# Varying the loops of a nanobody against a Vibrio DUF3024 protein

The target was a DUF3024 domain-containing protein from Vibrio.

Target sequence: MISELEWRRITKRAEELCHYRNESVPVAQGKACFDFGETHVVFSKAVFSVDSMHCSHMYDVAKLIFYKDKREWRLFVRRLSTNNEQPEWKPHTSTPRSQDPIQLIELIEKDKEECIWV

Starting nanobody, numbered sequentially along the chain: QVQLVESGGGLVQAGGSLRLSCAASGLFAFLLNMAWFRRAPGKEREFVAAILSFSDRTYYADSVKGRFTISRDHAKNTVSLQMNSLRPEDTAVYYCAALSPGFTFLHRPPEGYAYWGQGTRVTVSA

Computed backbone of the complex, before any changes:
Amino acid sequence: MISELEWRRITKRAEELCHYRNESVPVAQGKACFDFGETHVVFSKAVFSVDSMHCSHMYDVAKLIFYKDKREWRLFVRRLSTNNEQPEWKPHTSTPRSQDPIQLIELIEKDKEECIWV
Amino acid sequence: QVQLVESGGGLVQAGGSLRLSCAASGLFAFLLNMAWFRRAPGKEREFVAAILSFSDRTYYADSVKGRFTISRDHAKNTVSLQMNSLRPEDTAVYYCAALSPGFTFLHRPPEGYAYWGQGTRVTVSA
Repeated sequence: MISELEWRRITKRAEELCHYRNESVPVAQGKACFDFGETHVVFSKAVFSVDSMHCSHMYDVAKLIFYKDKREWRLFVRRLSTNNEQPEWKPHTSTPRSQDPIQLIELIEKDKEECIWV
Repeated sequence: QVQLVESGGGLVQAGGSLRLSCAASGLFAFLLNMAWFRRAPGKEREFVAAILSFSDRTYYADSVKGRFTISRDHAKNTVSLQMNSLRPEDTAVYYCAALSPGFTFLHRPPEGYAYWGQGTRVTVSA
């Protein structure tokens, strides 16, 4: 079970990521946001209409899932399937899991391979 | 879930001041980007002011800049709207609203707000 204190830490770090990205990236590329449930955090781009007033759709780019039995977080990235053009979730290539979800959020933020926020 | 409760409305003469408060409660209330909207009789809701949860950066409708000030008390999860130099056209029901947790950007259209208070009436007499 993830404690309330740990959830506050996770959600504040996710908020920080989205805030700084949204200050540095043009709105035309989508606004970063996140959502979460009991065992997961999902990062998305909110794509706005030409007038920048209405969100046209949400595109999920990365997610963290907590596995209770292993007491670990796993990082997944959304990308096109090699067999067709439908997007699918795949483990992050270099760092698919961690005991510390903040480490994984930092990886999402840095996106050194430019494969998450594309 | 999140609950929002406004207070502080009332009757005031033109040129006067009022301070509205909005208390937020619930799990993750500390993440909320919060805004004030108002609805004058016969009109649609219009954006008044917003404060972002992370940075406390503030934004105002042009019609209220320089007269209204939005602020936050993080310890109480309370957002306030200080309204000075009130005019009869400021007469409206004022609503506190919040985006879902995780929506960390400025959003002016009311359609995107997930949580709303009951409203508090402000009447500015000539």

All structures and changes in binding described here were computed from modelled interfaces, not measured.

## Phe28 to Trp and Ser53 to Tyr

The first design combined Phe28 to Trp in CDR1 with Ser53 to Tyr in CDR2, and it ranked worse than the start, which remained the incumbent, or best design so far. Phe28 had rested against the target's Trp7 and Phe36, while Ser53 hydrogen-bonded to target Glu15. Added bulk may have crowded either site, but the variant could not be placed reliably.

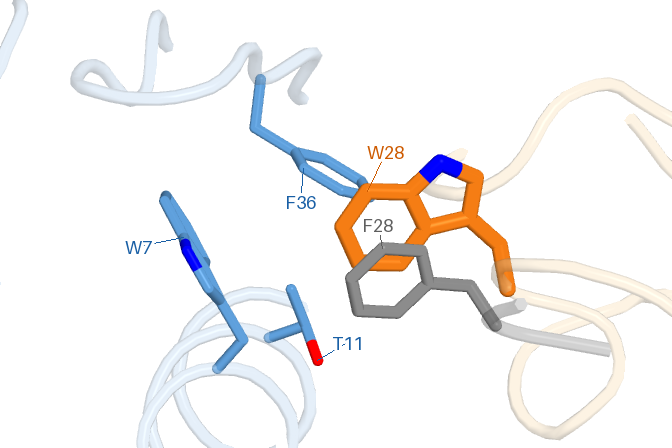
Phe28 to Trp, overlaid on the earlier pose, with the old side chain in gray, the new one in orange and target Trp7, Thr11 and Phe36 in blue. Each close-up shows one of several predicted models, with close polar atoms joined by dashes; only those that persist from model to model count as bonds in the text.

## Thr104 to Tyr

Changing Thr104 to Tyr in CDR3 was predicted to impair binding. The threonine had sat against Glu15 and Cys18 on a target helix. No dependable pose emerged for the tyrosine, whose ring was perhaps too large for that space.

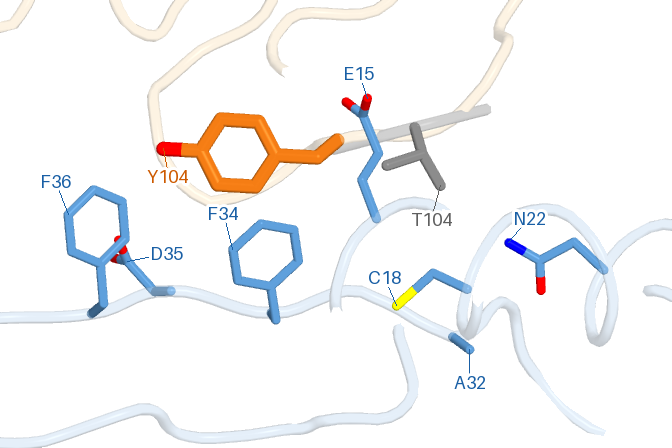
Thr104 to Tyr near target Glu15, Cys18 and Phe34.

## Leu31 to Ser

Predicted binding was weaker with Leu31 to Ser in CDR1. Leucine had touched the target's Thr11, Glu15 and Phe36. The new arrangement was uncertain, but a short serine plausibly gave up that packing without reaching another partner.

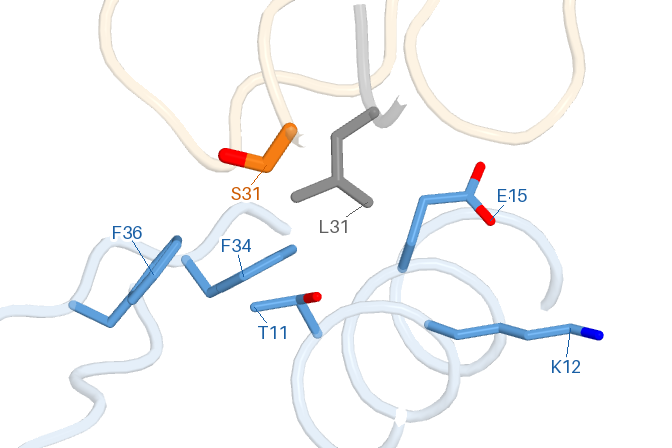
Leu31 to Ser near target Thr11, Glu15 and Phe36.

## Phe30 to Leu and Phe103 to Tyr

Together, Phe30 to Leu in CDR1 and Phe103 to Tyr in CDR3 underperformed in silico. Phe30 had lain along target Arg8 and Lys12, and Phe103 against target Cys33. Without a trustworthy model of the complex, it was unclear what the lost ring or the added hydroxyl had done.

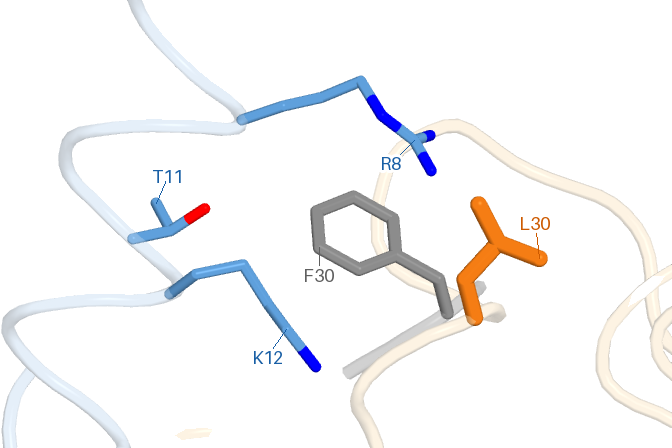
Phe30 to Leu, overlaid on the earlier pose beside target Arg8, Thr11 and Lys12.

## Leu31 to Asp and Phe103 to Gly

A design carrying Leu31 to Asp and Phe103 to Gly ranked worse and had no well-defined pose. It removed two hydrophobic side chains, one from beside target Thr11, Glu15 and Phe36, the other from target Cys33. Either loss could have mattered, and glycine may also have loosened CDR3.

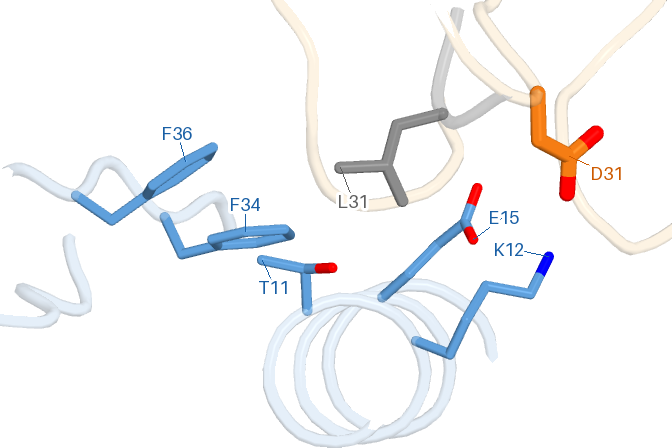
Leu31 to Asp, overlaid on the earlier pose beside target Thr11, Glu15 and Phe36.

## Ser100 to Arg

Ser100 to Arg in CDR3 was expected to enhance affinity, and this design became the incumbent. Serine had made no consistent contact. Arginine reached target Asp35, lying against it and forming a salt bridge, and hydrogen-bonded to the backbone of target Phe34. Its length and positive charge apparently put an idle position to work.

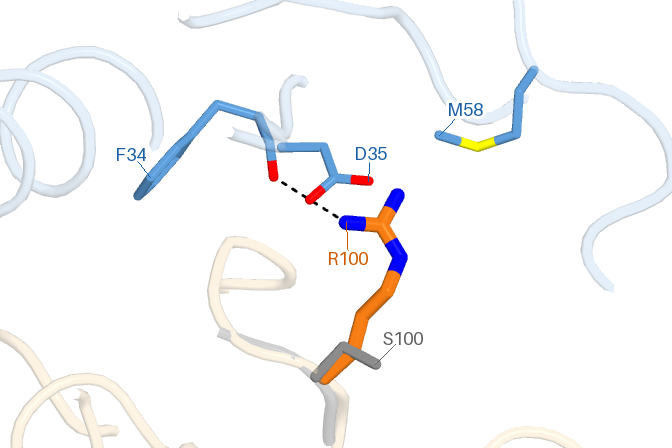
Ser100 to Arg with target Phe34, Asp35 and Met58.

## Ser53 to Arg and Thr104 to Met

Pairing Ser53 to Arg with Thr104 to Met made predicted binding far weaker. Both original residues had contacted target Glu15, with Thr104 also touching target Cys18. An arginine near a glutamate looks attractive, but long side chains may not have fitted against this helix. The pose was too uncertain to tell.

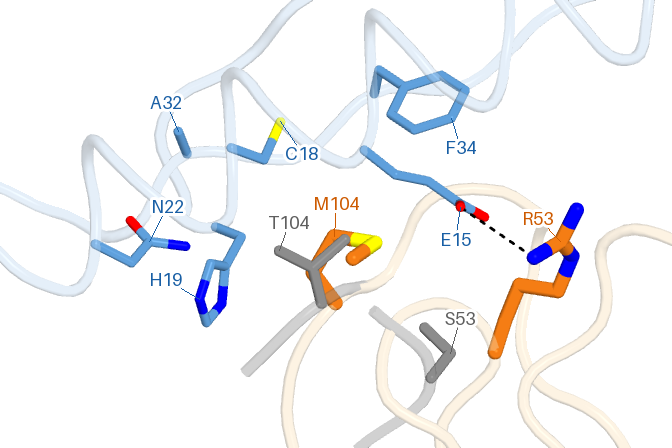
Ser53 to Arg and Thr104 to Met near target Glu15, Cys18 and His19.

## His107 to Tyr and Pro109 to Gln

Two CDR3 mutations, His107 to Tyr and Pro109 to Gln, outperformed the incumbent in silico, and both were carried forward. Local contacts did not explain why: Tyr107 lost the histidine's contact with target Phe48, and Gln109 only grazed target Met53, where proline had rested.

The whole nanobody shifted, however. Its Phe28 gained contact with target Gly37 and Glu38, and its Phe30 replaced its Leu27 against target Glu4. Meanwhile, target Glu15 lost its packing with binder Leu31 and its hydrogen bond to the backbone of binder Phe54.

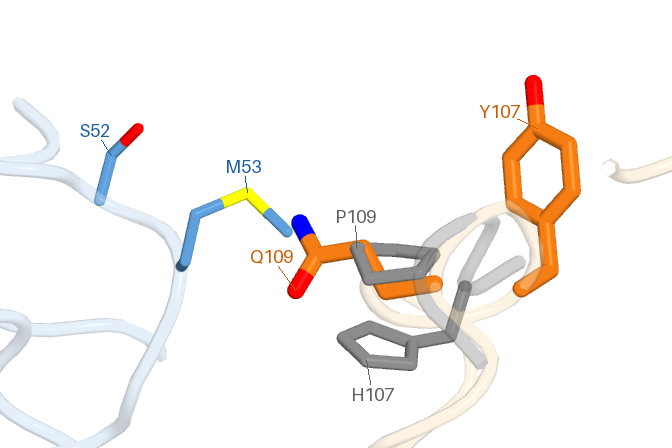
His107 to Tyr and Pro109 to Gln near target Ser52 and Met53, with the old binder overlaid on the new pose.

## Phe28 to Glu and Phe30 to Val

With Phe28 to Glu and Phe30 to Val, the design ranked far worse. Phe28 had covered target Trp7, Phe36, Gly37 and Glu38, whereas glutamate held no lasting contact. Valine only brushed target Glu4 and Arg8, the partners of Phe30. A negative charge probably suited the aromatic, partly acidic patch poorly, though the smaller valine may have shared the blame.

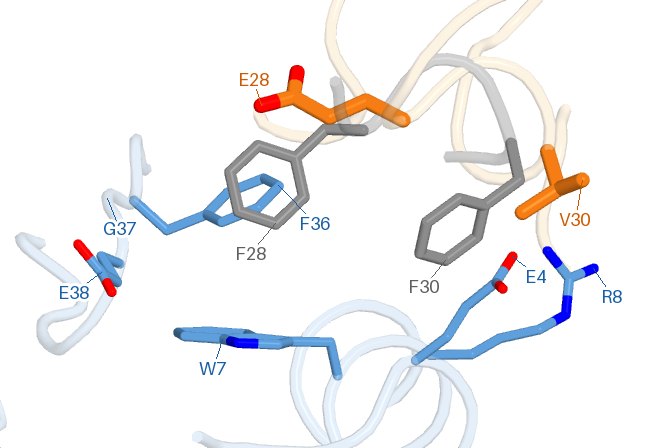
Phe28 to Glu and Phe30 to Val with target Glu4, Trp7, Arg8, Phe36 and Glu38.

## Ser55 to Asp

Ser55 to Asp in CDR2 left predicted binding about the same, so the incumbent stayed. Neither side chain engaged the target steadily, which probably explains why the added charge mattered so little.

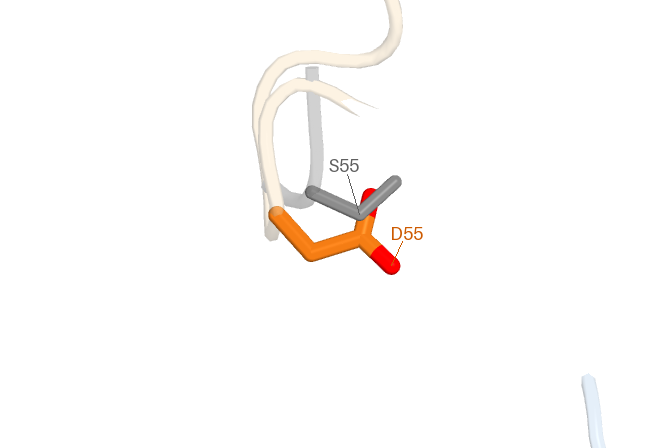
Ser55 to Asp, with no target residue close enough to draw.

## Phe105 to Gln

The single mutation Phe105 to Gln in CDR3 was expected to reduce affinity sharply. The ring had nestled against Lys31, Cys33 and Phe48 on the target's strands, and no reliable pose was found without it. Polar glutamine was likely a poor substitute on this largely hydrophobic surface.

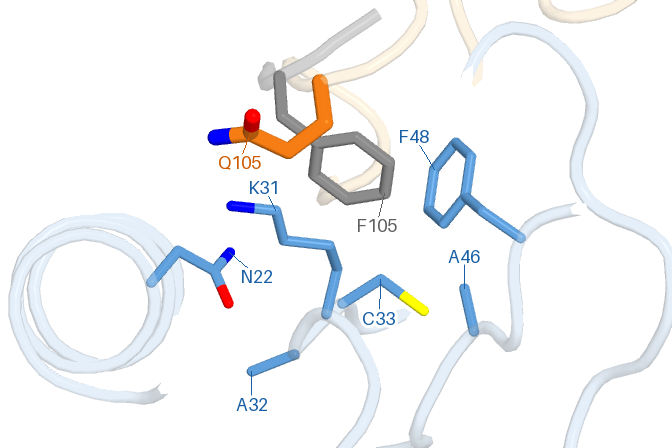
Phe105 to Gln among target Lys31, Cys33, Ala46 and Phe48.

## Phe30 to Arg

Phe30 to Arg underperformed in silico. Phenylalanine had contacted target Glu4 and Arg8; arginine formed a salt bridge with the former but left the latter, perhaps repelled by its like charge. Farther away, backbone hydrogen bonds rearranged and binder Arg100 lost its salt bridge to target Asp35. The new ion pair apparently did not cover those costs.

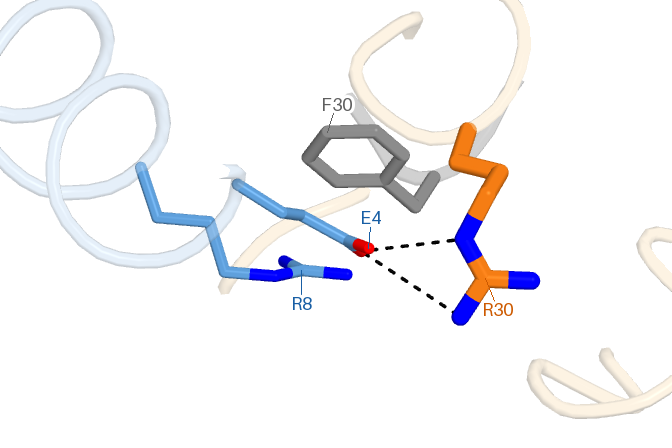
Phe30 to Arg beside target Glu4 and Arg8.

## Arg57 to Ser

The design with Arg57 to Ser in CDR2 ranked about level with the incumbent and was not kept. Arginine had only skimmed target His19 in this pose, and serine found no regular partner, so there seemed little to lose.

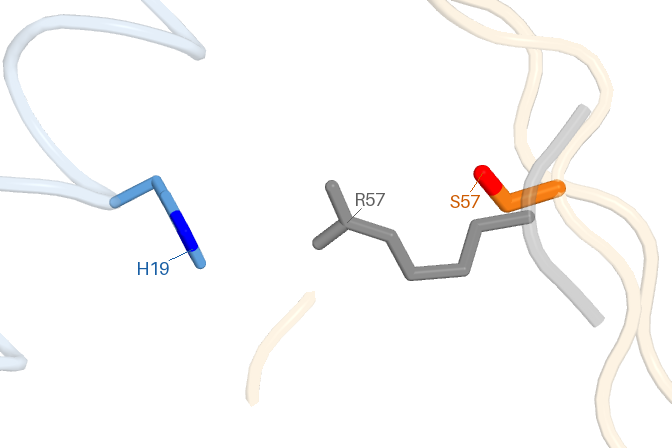
Arg57 to Ser near target His19.

## Leu31 to Glu and Ser55 to Asp

Combining Leu31 to Glu with Ser55 to Asp was predicted to improve binding greatly, and both entered the incumbent. Leucine had touched target Trp7, Arg8, Thr11 and Phe36, while glutamate lay along that arginine and formed a salt bridge with it. Asp55 still had no steady contact and had been neutral alone, which points to Glu31 as the likely cause.

The pose also moved. Binder Asn33 gained a hydrogen bond to target Glu15, and binder Phe30 and Phe54 reached target Trp7 and Glu16, respectively. Binder Arg100 lost its salt bridge to target Asp35, so a contact that accompanied an earlier gain was not needed for this one.

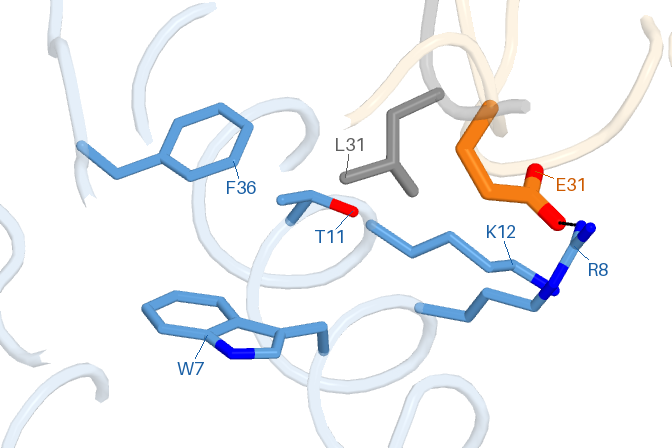
Leu31 to Glu with target Trp7, Arg8, Thr11 and Lys12.

## Glu31 to Leu and Ser53 to Asn

Reverting Glu31 to Leu alongside Ser53 to Asn weakened predicted binding. Leucine settled against target Trp7, Arg8 and Phe36 but could not form the salt bridge. Position 53 traded faint contacts with target Lys12 and Glu15 for one with target Arg8, and binder Asn33 lost its hydrogen bond as the pose shifted. This fitted a role for Glu31, although Asn53 may have contributed.

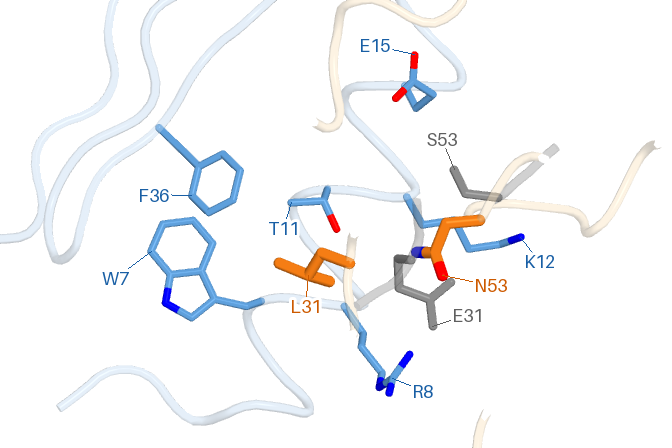
Glu31 to Leu and Ser53 to Asn near target Trp7, Arg8, Glu15 and Phe36.

## Phe28 to Arg and Ser53 to Thr

Phe28 to Arg with Ser53 to Thr made little difference to the ranking, and neither was retained. Arginine still lay against target Trp7, Phe36 and Glu38, and added hydrogen bonds to the backbone of target Gly37 and Glu38. Threonine met target Glu15 more fully than serine had. Arginine's long chain and flat tip may have stood in for the ring, though opposing effects could also have cancelled.

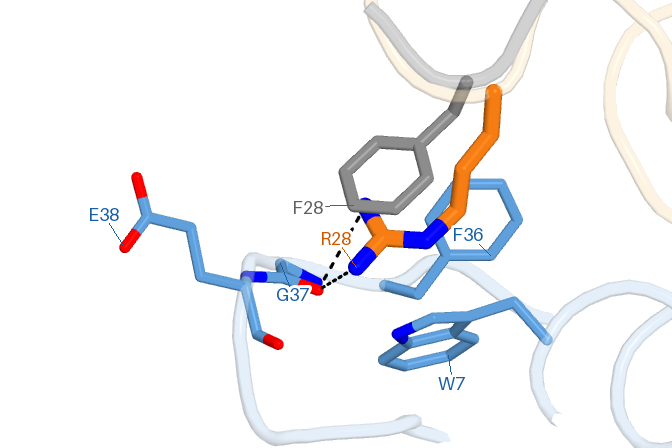
Phe28 to Arg with target Trp7, Phe36, Gly37 and Glu38.

## Phe28 to Ile and Phe30 to His

Predicted binding was much weaker after Phe28 to Ile and Phe30 to His. The two phenylalanines had shared target Trp7, with one extending toward target Phe36 through Glu38 and the other toward target Glu4 and Arg8. The variant's placement was unresolved, but a branched side chain and a smaller, more polar ring may have covered this surface poorly.

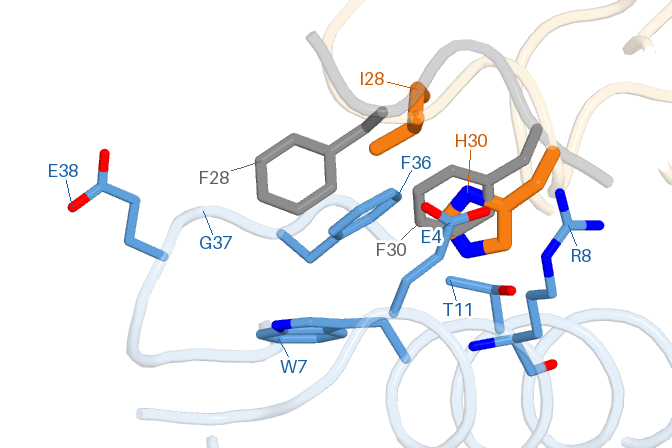
Phe28 to Ile and Phe30 to His, overlaid on the earlier pose near target Glu4, Trp7, Arg8 and Phe36.

## Gln109 to Pro

The reversion Gln109 to Pro ranked worse, so glutamine stayed. It had rested on target Met53, whereas proline moved to target His54. The pose shifted, restoring some earlier polar contacts but pulling binder Phe28 off target Gly37 and Glu38, and binder Phe30 off target Glu4. Those same contacts had arrived with Gln109, suggesting that this CDR3 position influenced how CDR1 sat.

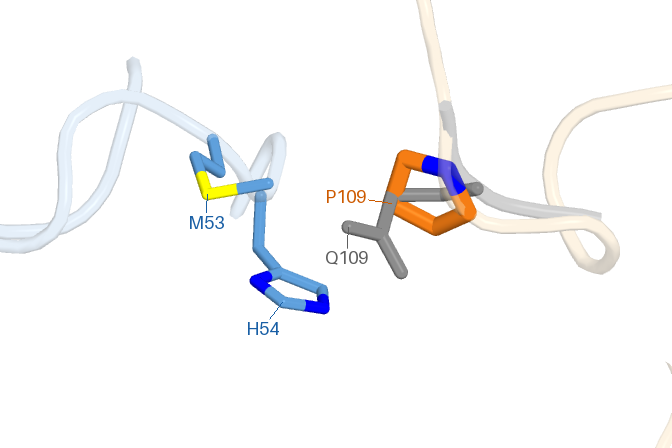
Gln109 to Pro near target Met53 and His54, with the old binder overlaid on the new pose.

## The best design

The best design came from the step that introduced Leu31 to Glu and Ser55 to Asp, and it also carried Ser100 to Arg, His107 to Tyr and Pro109 to Gln. It ranked far better than the start, with a confidently predicted interface.

Its sequence: QVQLVESGGGLVQAGGSLRLSCAASGLFAFELNMAWFRRAPGKEREFVAAILSFDDRTYYADSVKGRFTISRDHAKNTVSLQMNSLRPEDTAVYYCAALRPGFTFLYRQPEGYAYWGQGTRVTVSA

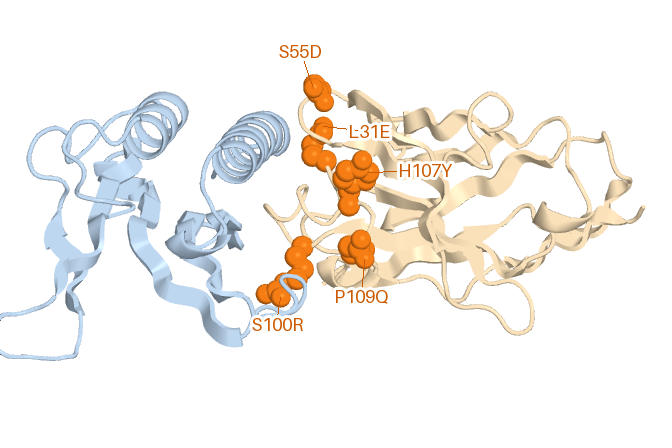
The whole final complex, with the target in pale blue, the binder in pale orange and side chains that differ from the start as orange spheres.

## What this target wants from a binder

In CDR1, the predictions favored broad side chains around target Trp7 and Phe36, with a negative charge beside target Arg8. Binder Phe28, Phe30 and Glu31 supplied these, although arginine at 28 was tolerated alongside Thr53.

In CDR3, they favored a hydrophobic ring at 105, against target Lys31 and Phe48, and glutamine over proline at 109. Arginine outranked serine at 100, though its salt bridge did not persist. In the best model, binder Phe103 and Leu106 also met target Phe48, while binder Asn33, Phe54, Gly102 and Thr104 engaged the helix around target Glu15 and His19. Positions 55 and 57 tolerated the changes tried.

The predictions argued against serine at 31, arginine at 30, glutamine at 105 and tyrosine at 104. Designs with bulky residues at 53, or with both Phe28 and Phe30 replaced, also fared poorly, although that evidence came only from paired mutations.